The target is a glutathione S-transferase from Pseudomonadota, one of a family of enzymes that attach glutathione to reactive compounds. The site spans several helices and loops, mixing nonpolar patches with many lysines and arginines.

Target sequence: MLQLYGNSKSRAMRCLWMVEEVGRPYQLVEKTTRADDLQTAEYLRLNPNARIPTLVDGDLVLWESMAINLYLAQKYDGSMHCTSPEVLGLAAQWSFWAMLEVEHLLLNLLEHRALLAEFARDASAVERNELLLKKPLSVLNDALAGCDYLAGNSFTVADLNVASILVWGKMARLDFSAYPNLTRWLNACLARPAFVRVRDQARRK

The starting design is a helical minibinder of 80 residues: KHPVDIFLDVWYDLSWAQDLGESSEERAEGMDEDSRAMFLGFVKEAGDDLTSGEVKFLFVKNIIKDPELEEQYLQAIDNM

Backbone model:
Amino acid sequence: MLQLYGNSKSRAMRCLWMVEEVGRPYQLVEKTTRADDLQTAEYLRLNPNARIPTLVDGDLVLWESMAINLYLAQKYDGSMHCTSPEVLGLAAQWSFWAMLEVEHLLLNLLEHRALLAEFARDASAVERNELLLKKPLSVLNDALAGCDYLAGNSFTVADLNVASILVWGKMARLDFSAYPNLTRWLNACLARPAFVRVRDQARRK
Amino acid sequence: KHPVDIFLDVWYDLSWAQDLGESSEERAEGMDEDSRAMFLGFVKEAGDDLTSGEVKFLFVKNIIKDPELEEQYLQAIDNM
């Protein structure tokens, strides 16, 4: 049985969404984001970075949310199954792109609009992150011009990986109105029953 | 429950409640006991209606009074 370490209110949500799309049995092993929960000797043997998510699948221990989801897409049959080199290449492209070009800007924006105490916030950081987001959001928006999904005509792990990162933009109240293709696509991704189950599960505890 | 975990739970629920058009009463009914207690305390302190911005304000009043809790919180959001 798959074991996923994390919680749905963190980066681990990306992998919870993926296992729900896959529709196979799994166990959520709950971990908080607190350092004292993540820096135990036991957890560090699974993830030396002291972060979530971590996947355990038999003898395989795998971390990095994007890598976990690419692994799951290749392992299991069903609508998320993908072994096409072309689709996997695009999924890897968008996954690395999202992690390197987008994620940190969205986290900083979320911190300075929602998570940090008001006296610790920096209005200049908000303005800078919004400016720096214009190019990558335009790249994503243009890629979705005339296309329903990032790697073809159906929802794949490429879409899941990118959309799961953009959830932080939505939570930070980033204005997507300049990006109509992205807006349509993100709304469709976040309306999927599997995402809704993960979101609602997070809210119930 | 650890106060940092409770605060992050309440913040998360309020972020989605606003996006979904849910009332404060609907939000409180969906929360676990610890999150509900913190949320209702914030509502009592802030008045009739509470937004994610008001939860952030009350976070300052409740978390930053204890430097150990503030440090734990900052580490927790870094690990989100």

The binder meets the site mainly through helices 1, 4 and 5. All structures and binding outcomes here are computed, not measured. Each candidate mutates the running best, which at first is the starting design.

What does W11→P + R27→Y + I77→V do? It is predicted to weaken binding greatly, and the binder can no longer be placed reliably. Originally, binder W11 rests against target L110, A114, L115 and M171, I77 touches target L115, and R27 grazes target R203. Proline would remove a large ring and disrupt helix 1, making it the likeliest culprit, though it is not tested alone.

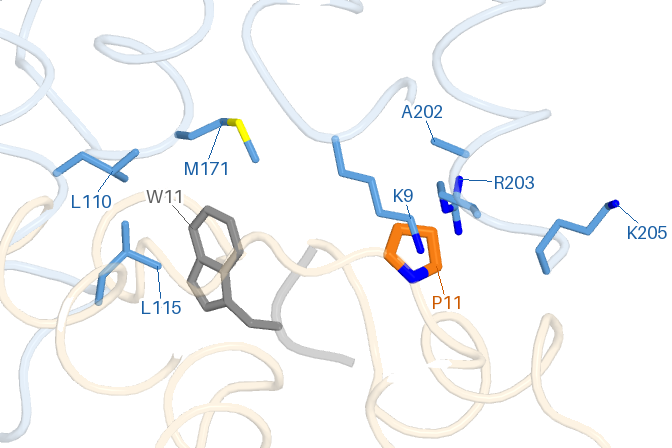
W11→P overlaid on the earlier pose near target L110, L115 and M171, with the old side chain gray, the new one orange and target residues blue. Dashes in these pictures mark polar contacts in a single prediction; the text counts only contacts that most of the models share.

How does V4→A + D5→F + W11→Y fare? This candidate is also predicted to bind far worse, with no dependable model of the complex. Tyrosine keeps a ring at position 11 but brings a hydroxyl to a nonpolar patch. The other mutations replace V4, which touches target R34, and D5, which forms a salt bridge with it. Any of these could contribute.

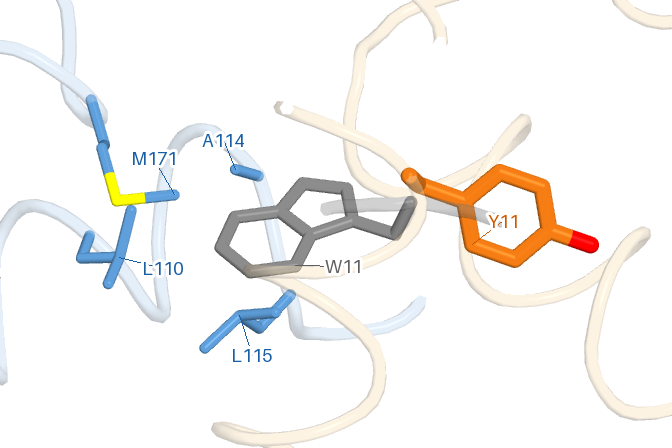
W11→Y overlaid on the earlier pose, beside target L110, A114, L115 and M171.

What about Y12→W + S15→F + F57→D? It is predicted to bind far better and becomes the running best. W12 keeps target K9 and M171 while trading A202 and R203 for S10 and W168. Position 15 exchanges a backbone hydrogen bond to target R173 for packing against K170 and M171.

On helix 4, where F57 had no steady partner, D57 forms a salt bridge with target R121, despite the like charge of nearby target E118. Binder D13 also gains a salt bridge to target K9. Added packing and charge pairing probably help, but their shares cannot be separated.

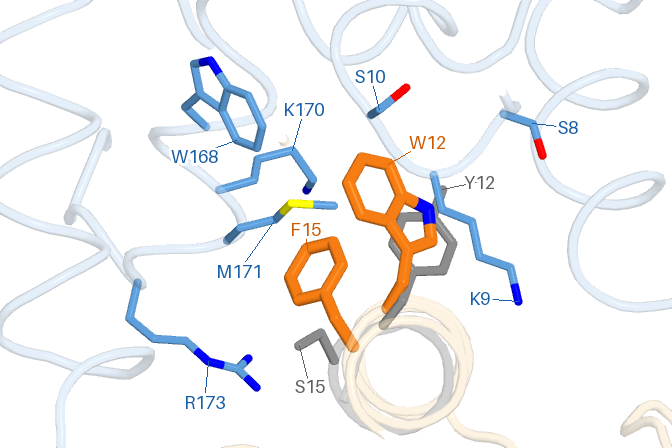
Y12→W and S15→F with target K9, S10, W168, K170 and M171.

Where does V4→W + D5→W + D19→Y lead? It is predicted to weaken binding. Both tryptophans lie against target R34, but the salt bridge from D5 is gone. Further along helix 1, Y19 only brushes target K170, the charge partner of D19. Binder R27 picks up a salt bridge with target D200, yet neither that nor the rings seem to make up for the lost acids.

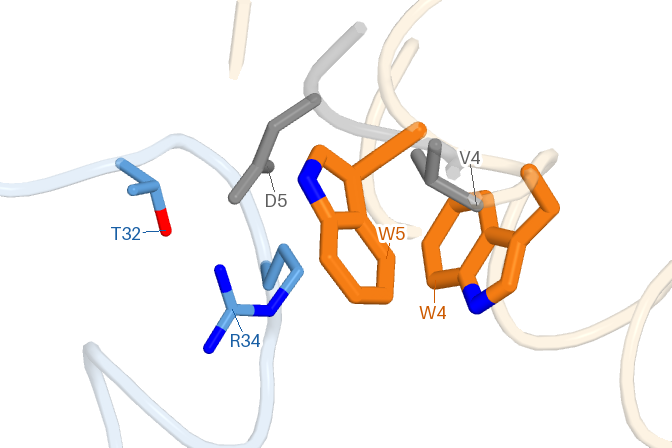
D5→W and V4→W beside target T32 and R34.

Does W11→F + K44→E + K56→Y change anything? Predicted binding is about the same, so the running best stays. F11 covers much the same patch as tryptophan, and position 44, on helix 3, has no stable target contact either way. On helix 4, Y56 lies along target L115, L116 and A117, giving up lysine's hydrogen bond to the L116 backbone but also its like charge near target R121. Those effects may cancel.

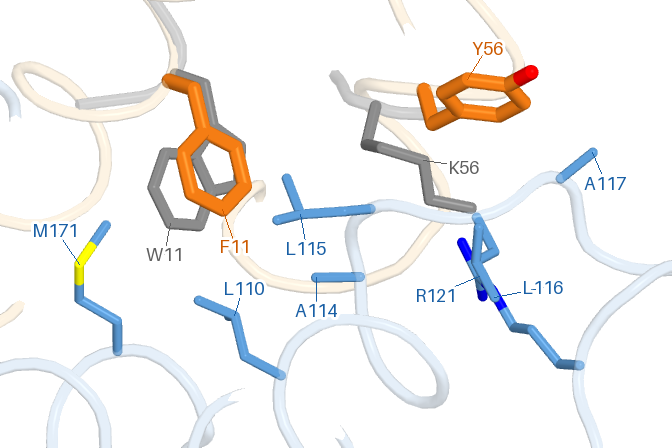
K56→Y and W11→F with target A114, L115, L116, A117 and M171.

What comes of D5→L + L8→M + D13→A? The candidate is predicted to bind much worse. L5 still touches target T32 and R34 but cannot pair charges, and A13 loses the salt bridge to target K9. Position 8 only skims target T33 before and after. Removing acids from helix 1 is again a plausible explanation, since they face basic residues.

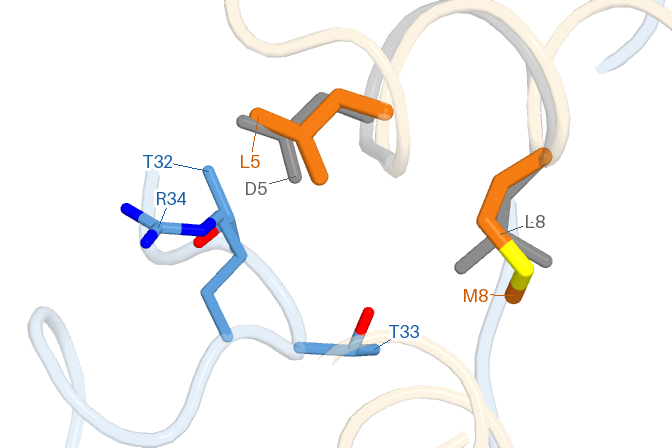
D5→L and L8→M near target T32, T33 and R34.

What does A17→T do by itself? It is predicted to weaken binding. A17, on helix 1, has no steady target contact, whereas T17 reaches target R203, and binder W12 loses touch with target S10. The contacts offer no clear explanation, though threonine's branched side chain generally suits a helix less well than alanine.

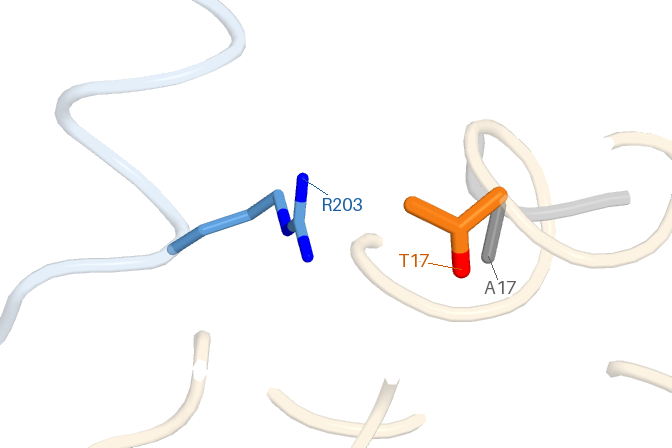
A17→T beside target R203.

How about W12→N + K56→W + A76→N? This one is predicted to bind worse. N12 keeps target K9 but loses S10, W168 and M171, and W56 finds no lasting partner. The salt bridge from binder D57 to target R121 also disappears. On helix 5, N76 hydrogen-bonds to target T33 and the R34 backbone, apparently too little to offset those losses.

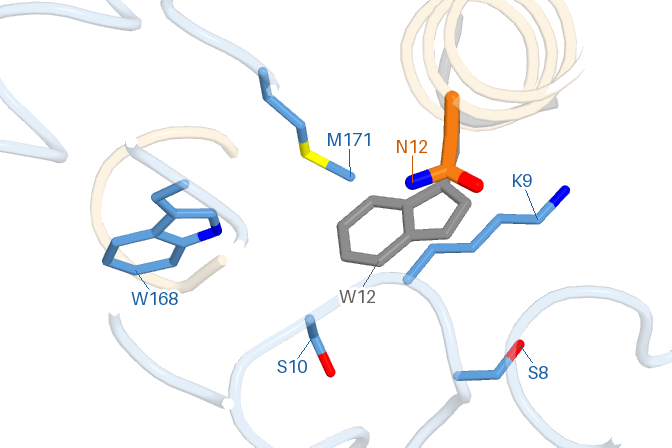
W12→N with target K9, S10, W168 and M171.

What happens with V4→D + F15→V + L20→V? Predicted binding weakens sharply, and no trustworthy pose emerges. In the running best, V4 meets target R34, F15 covers target K170 and M171, and L20 leans on target R199. Lysine and arginine have long carbon stems that offer packing surface, so smaller or charged replacements may loosen helix 1 along its length.

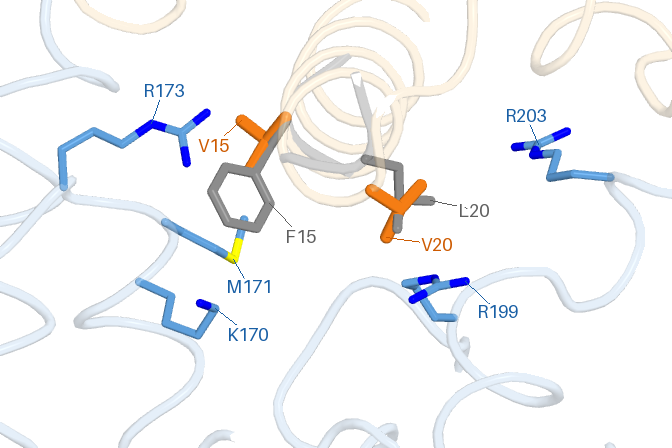
F15→V and L20→V overlaid on the earlier pose, near target K170, M171 and R199.

What is the effect of K56→S alone? It is predicted to strengthen binding and is carried forward. Lysine hydrogen-bonded to the backbone of target L116 but held a positive charge near R121. Serine bonds instead to the backbone of target A114 and L115. New hydrogen bonds also link binder G53 to target R121 and binder D57 to the target E118 backbone. A small, neutral, polar residue seems to let helix 4 fit this loop more closely.

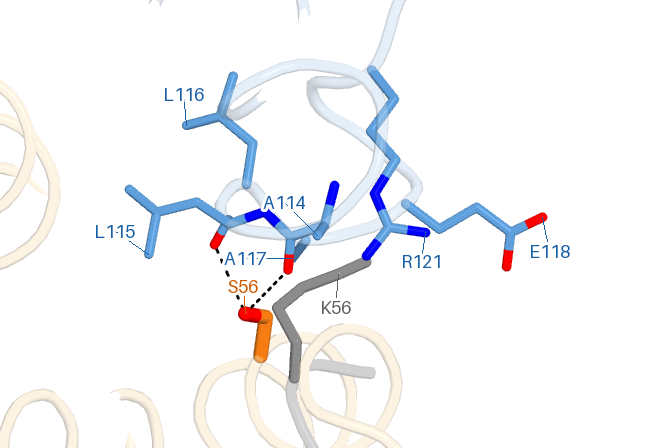
K56→S with target A114, L115, L116, E118 and R121.

How does W11→F + W12→Y + S52→L compare? It is predicted to bind better and takes over as the running best. F11 keeps the packing against target L110, A114, L115 and M171 but loses a hydrogen bond to the A114 backbone. Y12, the starting residue, holds target K9 and M171 without reaching S10 or W168. L52, on helix 4, only grazes target A114 and M171. These contacts do not explain the gain, but neither tryptophan appears essential.

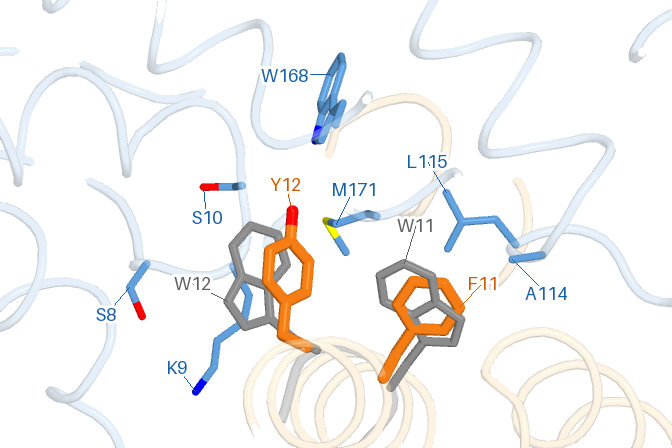
W11→F and W12→Y among target K9, A114, L115, W168 and M171.

What does D9→F bring? Predicted binding hardly moves, and D9 stays. The ring on helix 1 replaces a salt bridge to target K9 with packing against K9, R203 and K205. Meanwhile, binder D13 switches its salt bridge from target K9 to R203. The new contacts may roughly repay the old.

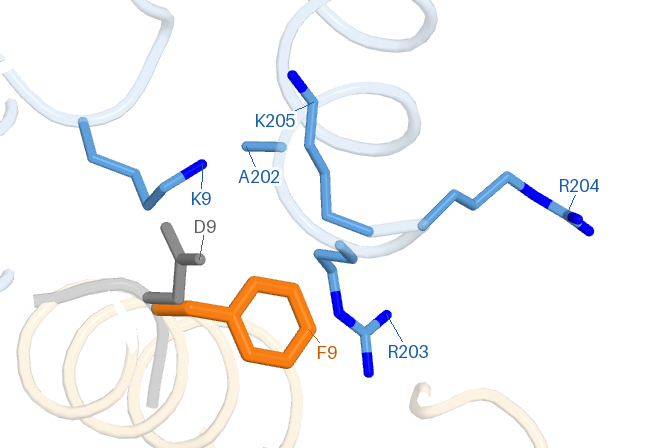
D9→F near target K9, R203 and K205.

And H2→N + S56→F + M80→L? Together they are predicted to weaken binding greatly. N2 still touches target R34, while L80 keeps its backbone hydrogen bond with target R11 but leaves L115 and W168. F56 spreads over target A114 to A117 without serine's hydrogen bonds, and those from binder G53 and D57 vanish too. Losing that network is a reasonable suspect.

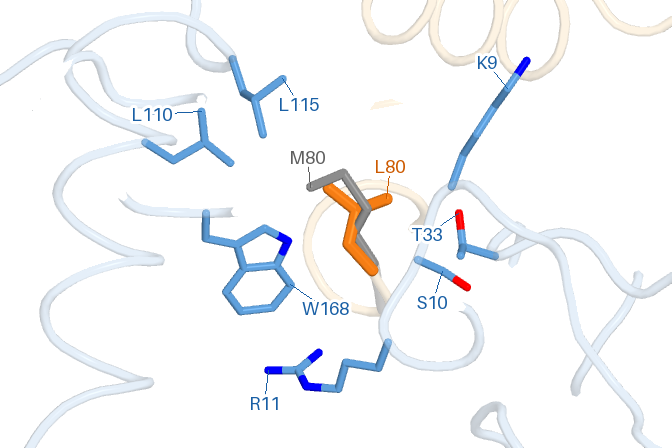
M80→L with target R11, L115 and W168.

What does M80→L do on its own? Predicted binding is essentially unchanged, so M80 remains. At the binder's C-terminus, leucine keeps the backbone bond with target R11 and the contact with W168, swapping L115 for S10. This suggests that the previous drop comes from S56→F, H2→N or the combination.

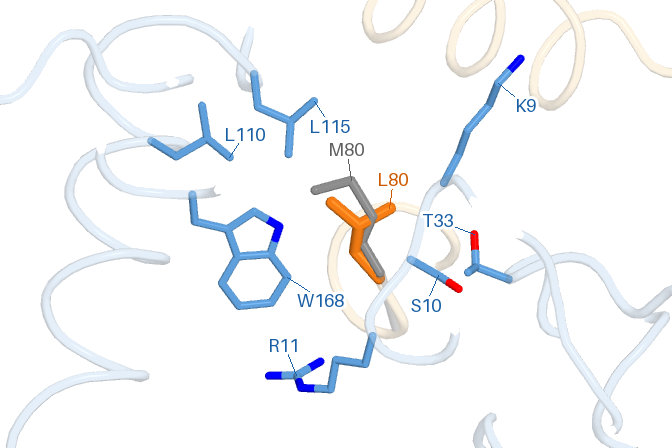
M80→L with target S10, R11, L115 and W168.

Does I77→V matter? The candidate is predicted to bind about equally well and is not kept. Valine, one carbon smaller, still reaches target L115 from helix 5. That makes it an unlikely cause of the first candidate's large drop, although the surrounding sequence now differs.

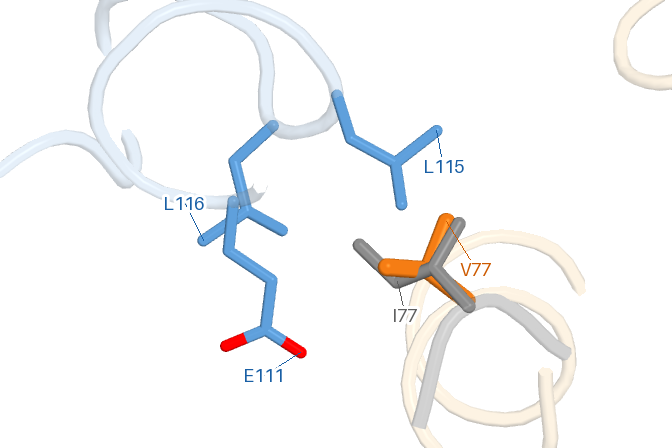
I77→V beside target E111, L115 and L116.

How does Q75→M fare? It leaves predicted binding about level, and Q75 is retained. Both side chains rest against target A35 from helix 5, so this contact does not appear to need glutamine's amide.

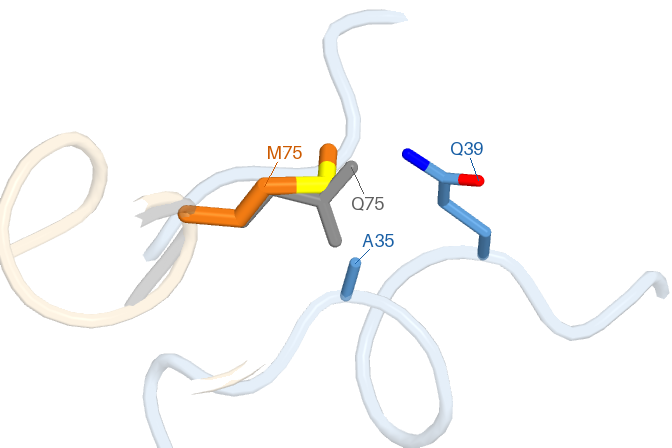
Q75→M near target A35 and Q39.

What about R27→W? Binding is predicted to stay much the same, and the running best holds. R27, on helix 2, has no steady partner in this design, and tryptophan merely brushes target R203. The position seems too peripheral for a large ring to add much.

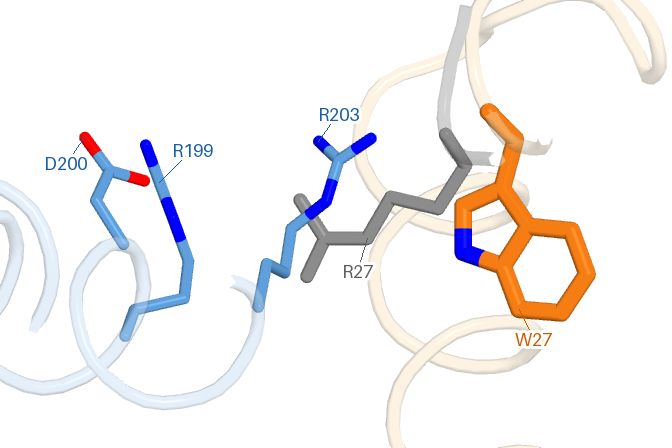
R27→W near target R199, D200 and R203.

What follows from D5→L + D19→L + L20→R? It is predicted to bind far worse. The leucines remove the salt bridges to target R34 and K170. R20 pairs with target D200 but also puts a positive charge beside target R199 and R203, where L20 simply rested on R199. Lost attraction and added repulsion probably both count.

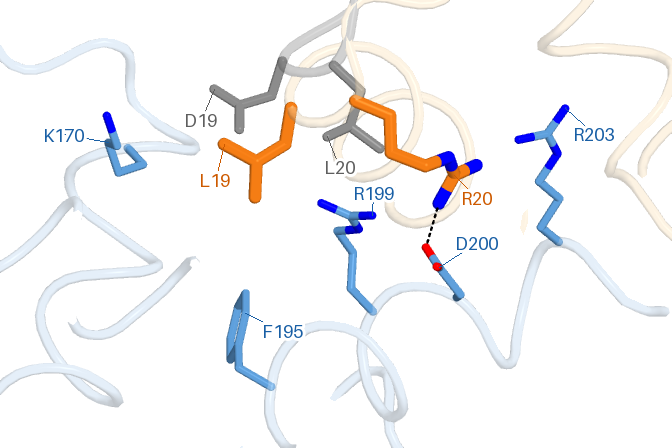
L20→R and D19→L with target K170, R199, D200 and R203.

The overall best carries W11→F + S15→F + S52→L + K56→S + F57→D and is predicted to bind far better than the start, with a confidently modelled interface.

Its sequence: KHPVDIFLDVFYDLFWAQDLGESSEERAEGMDEDSRAMFLGFVKEAGDDLTLGEVSDLFVKNIIKDPELEEQYLQAIDNM

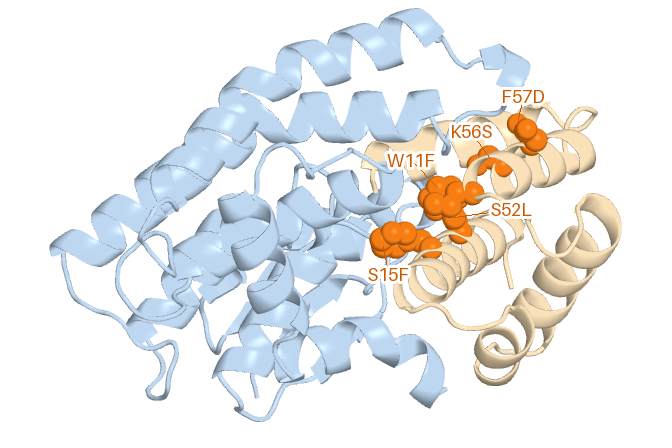
The whole final complex, with the target pale blue, the binder pale orange and side chains that differ from the start as orange spheres.

So what does this target want from a binder? The predictions favor a helix 1 that combines rings with acids. Binder F11 covers the patch around target L115 and M171, Y12 reaches target K9 and M171, and F15 lies on target K170 and M171. Tryptophan also fits at 11 and 12. Binder W16, never varied, and L20 extend the packing to target R199. Alongside them, binder D5, D13 and D19 pair with target R34, K9 and K170, respectively. Every candidate that replaces D5 is predicted to bind worse, though none changes it alone.

On helix 4, the predictions favor a small hydrogen-bonding residue at 56, where serine gives the only gain traced to a single mutation, and an acid at 57 facing target R121. Helix 5 and the C-terminus hold target T33, R51 and R11 largely through hydrogen bonds involving backbone atoms, which may be why binder positions 75, 77 and 80 accept side chains of similar size.

The predictions argue against threonine at 17. With less certainty, because these mutations come in groups, they also disfavor proline at 11, small replacements for the rings at 12 and 15, a ring in place of S56, a positive charge at 20, and stripping helix 1 of the acids that face the target's lysines and arginines.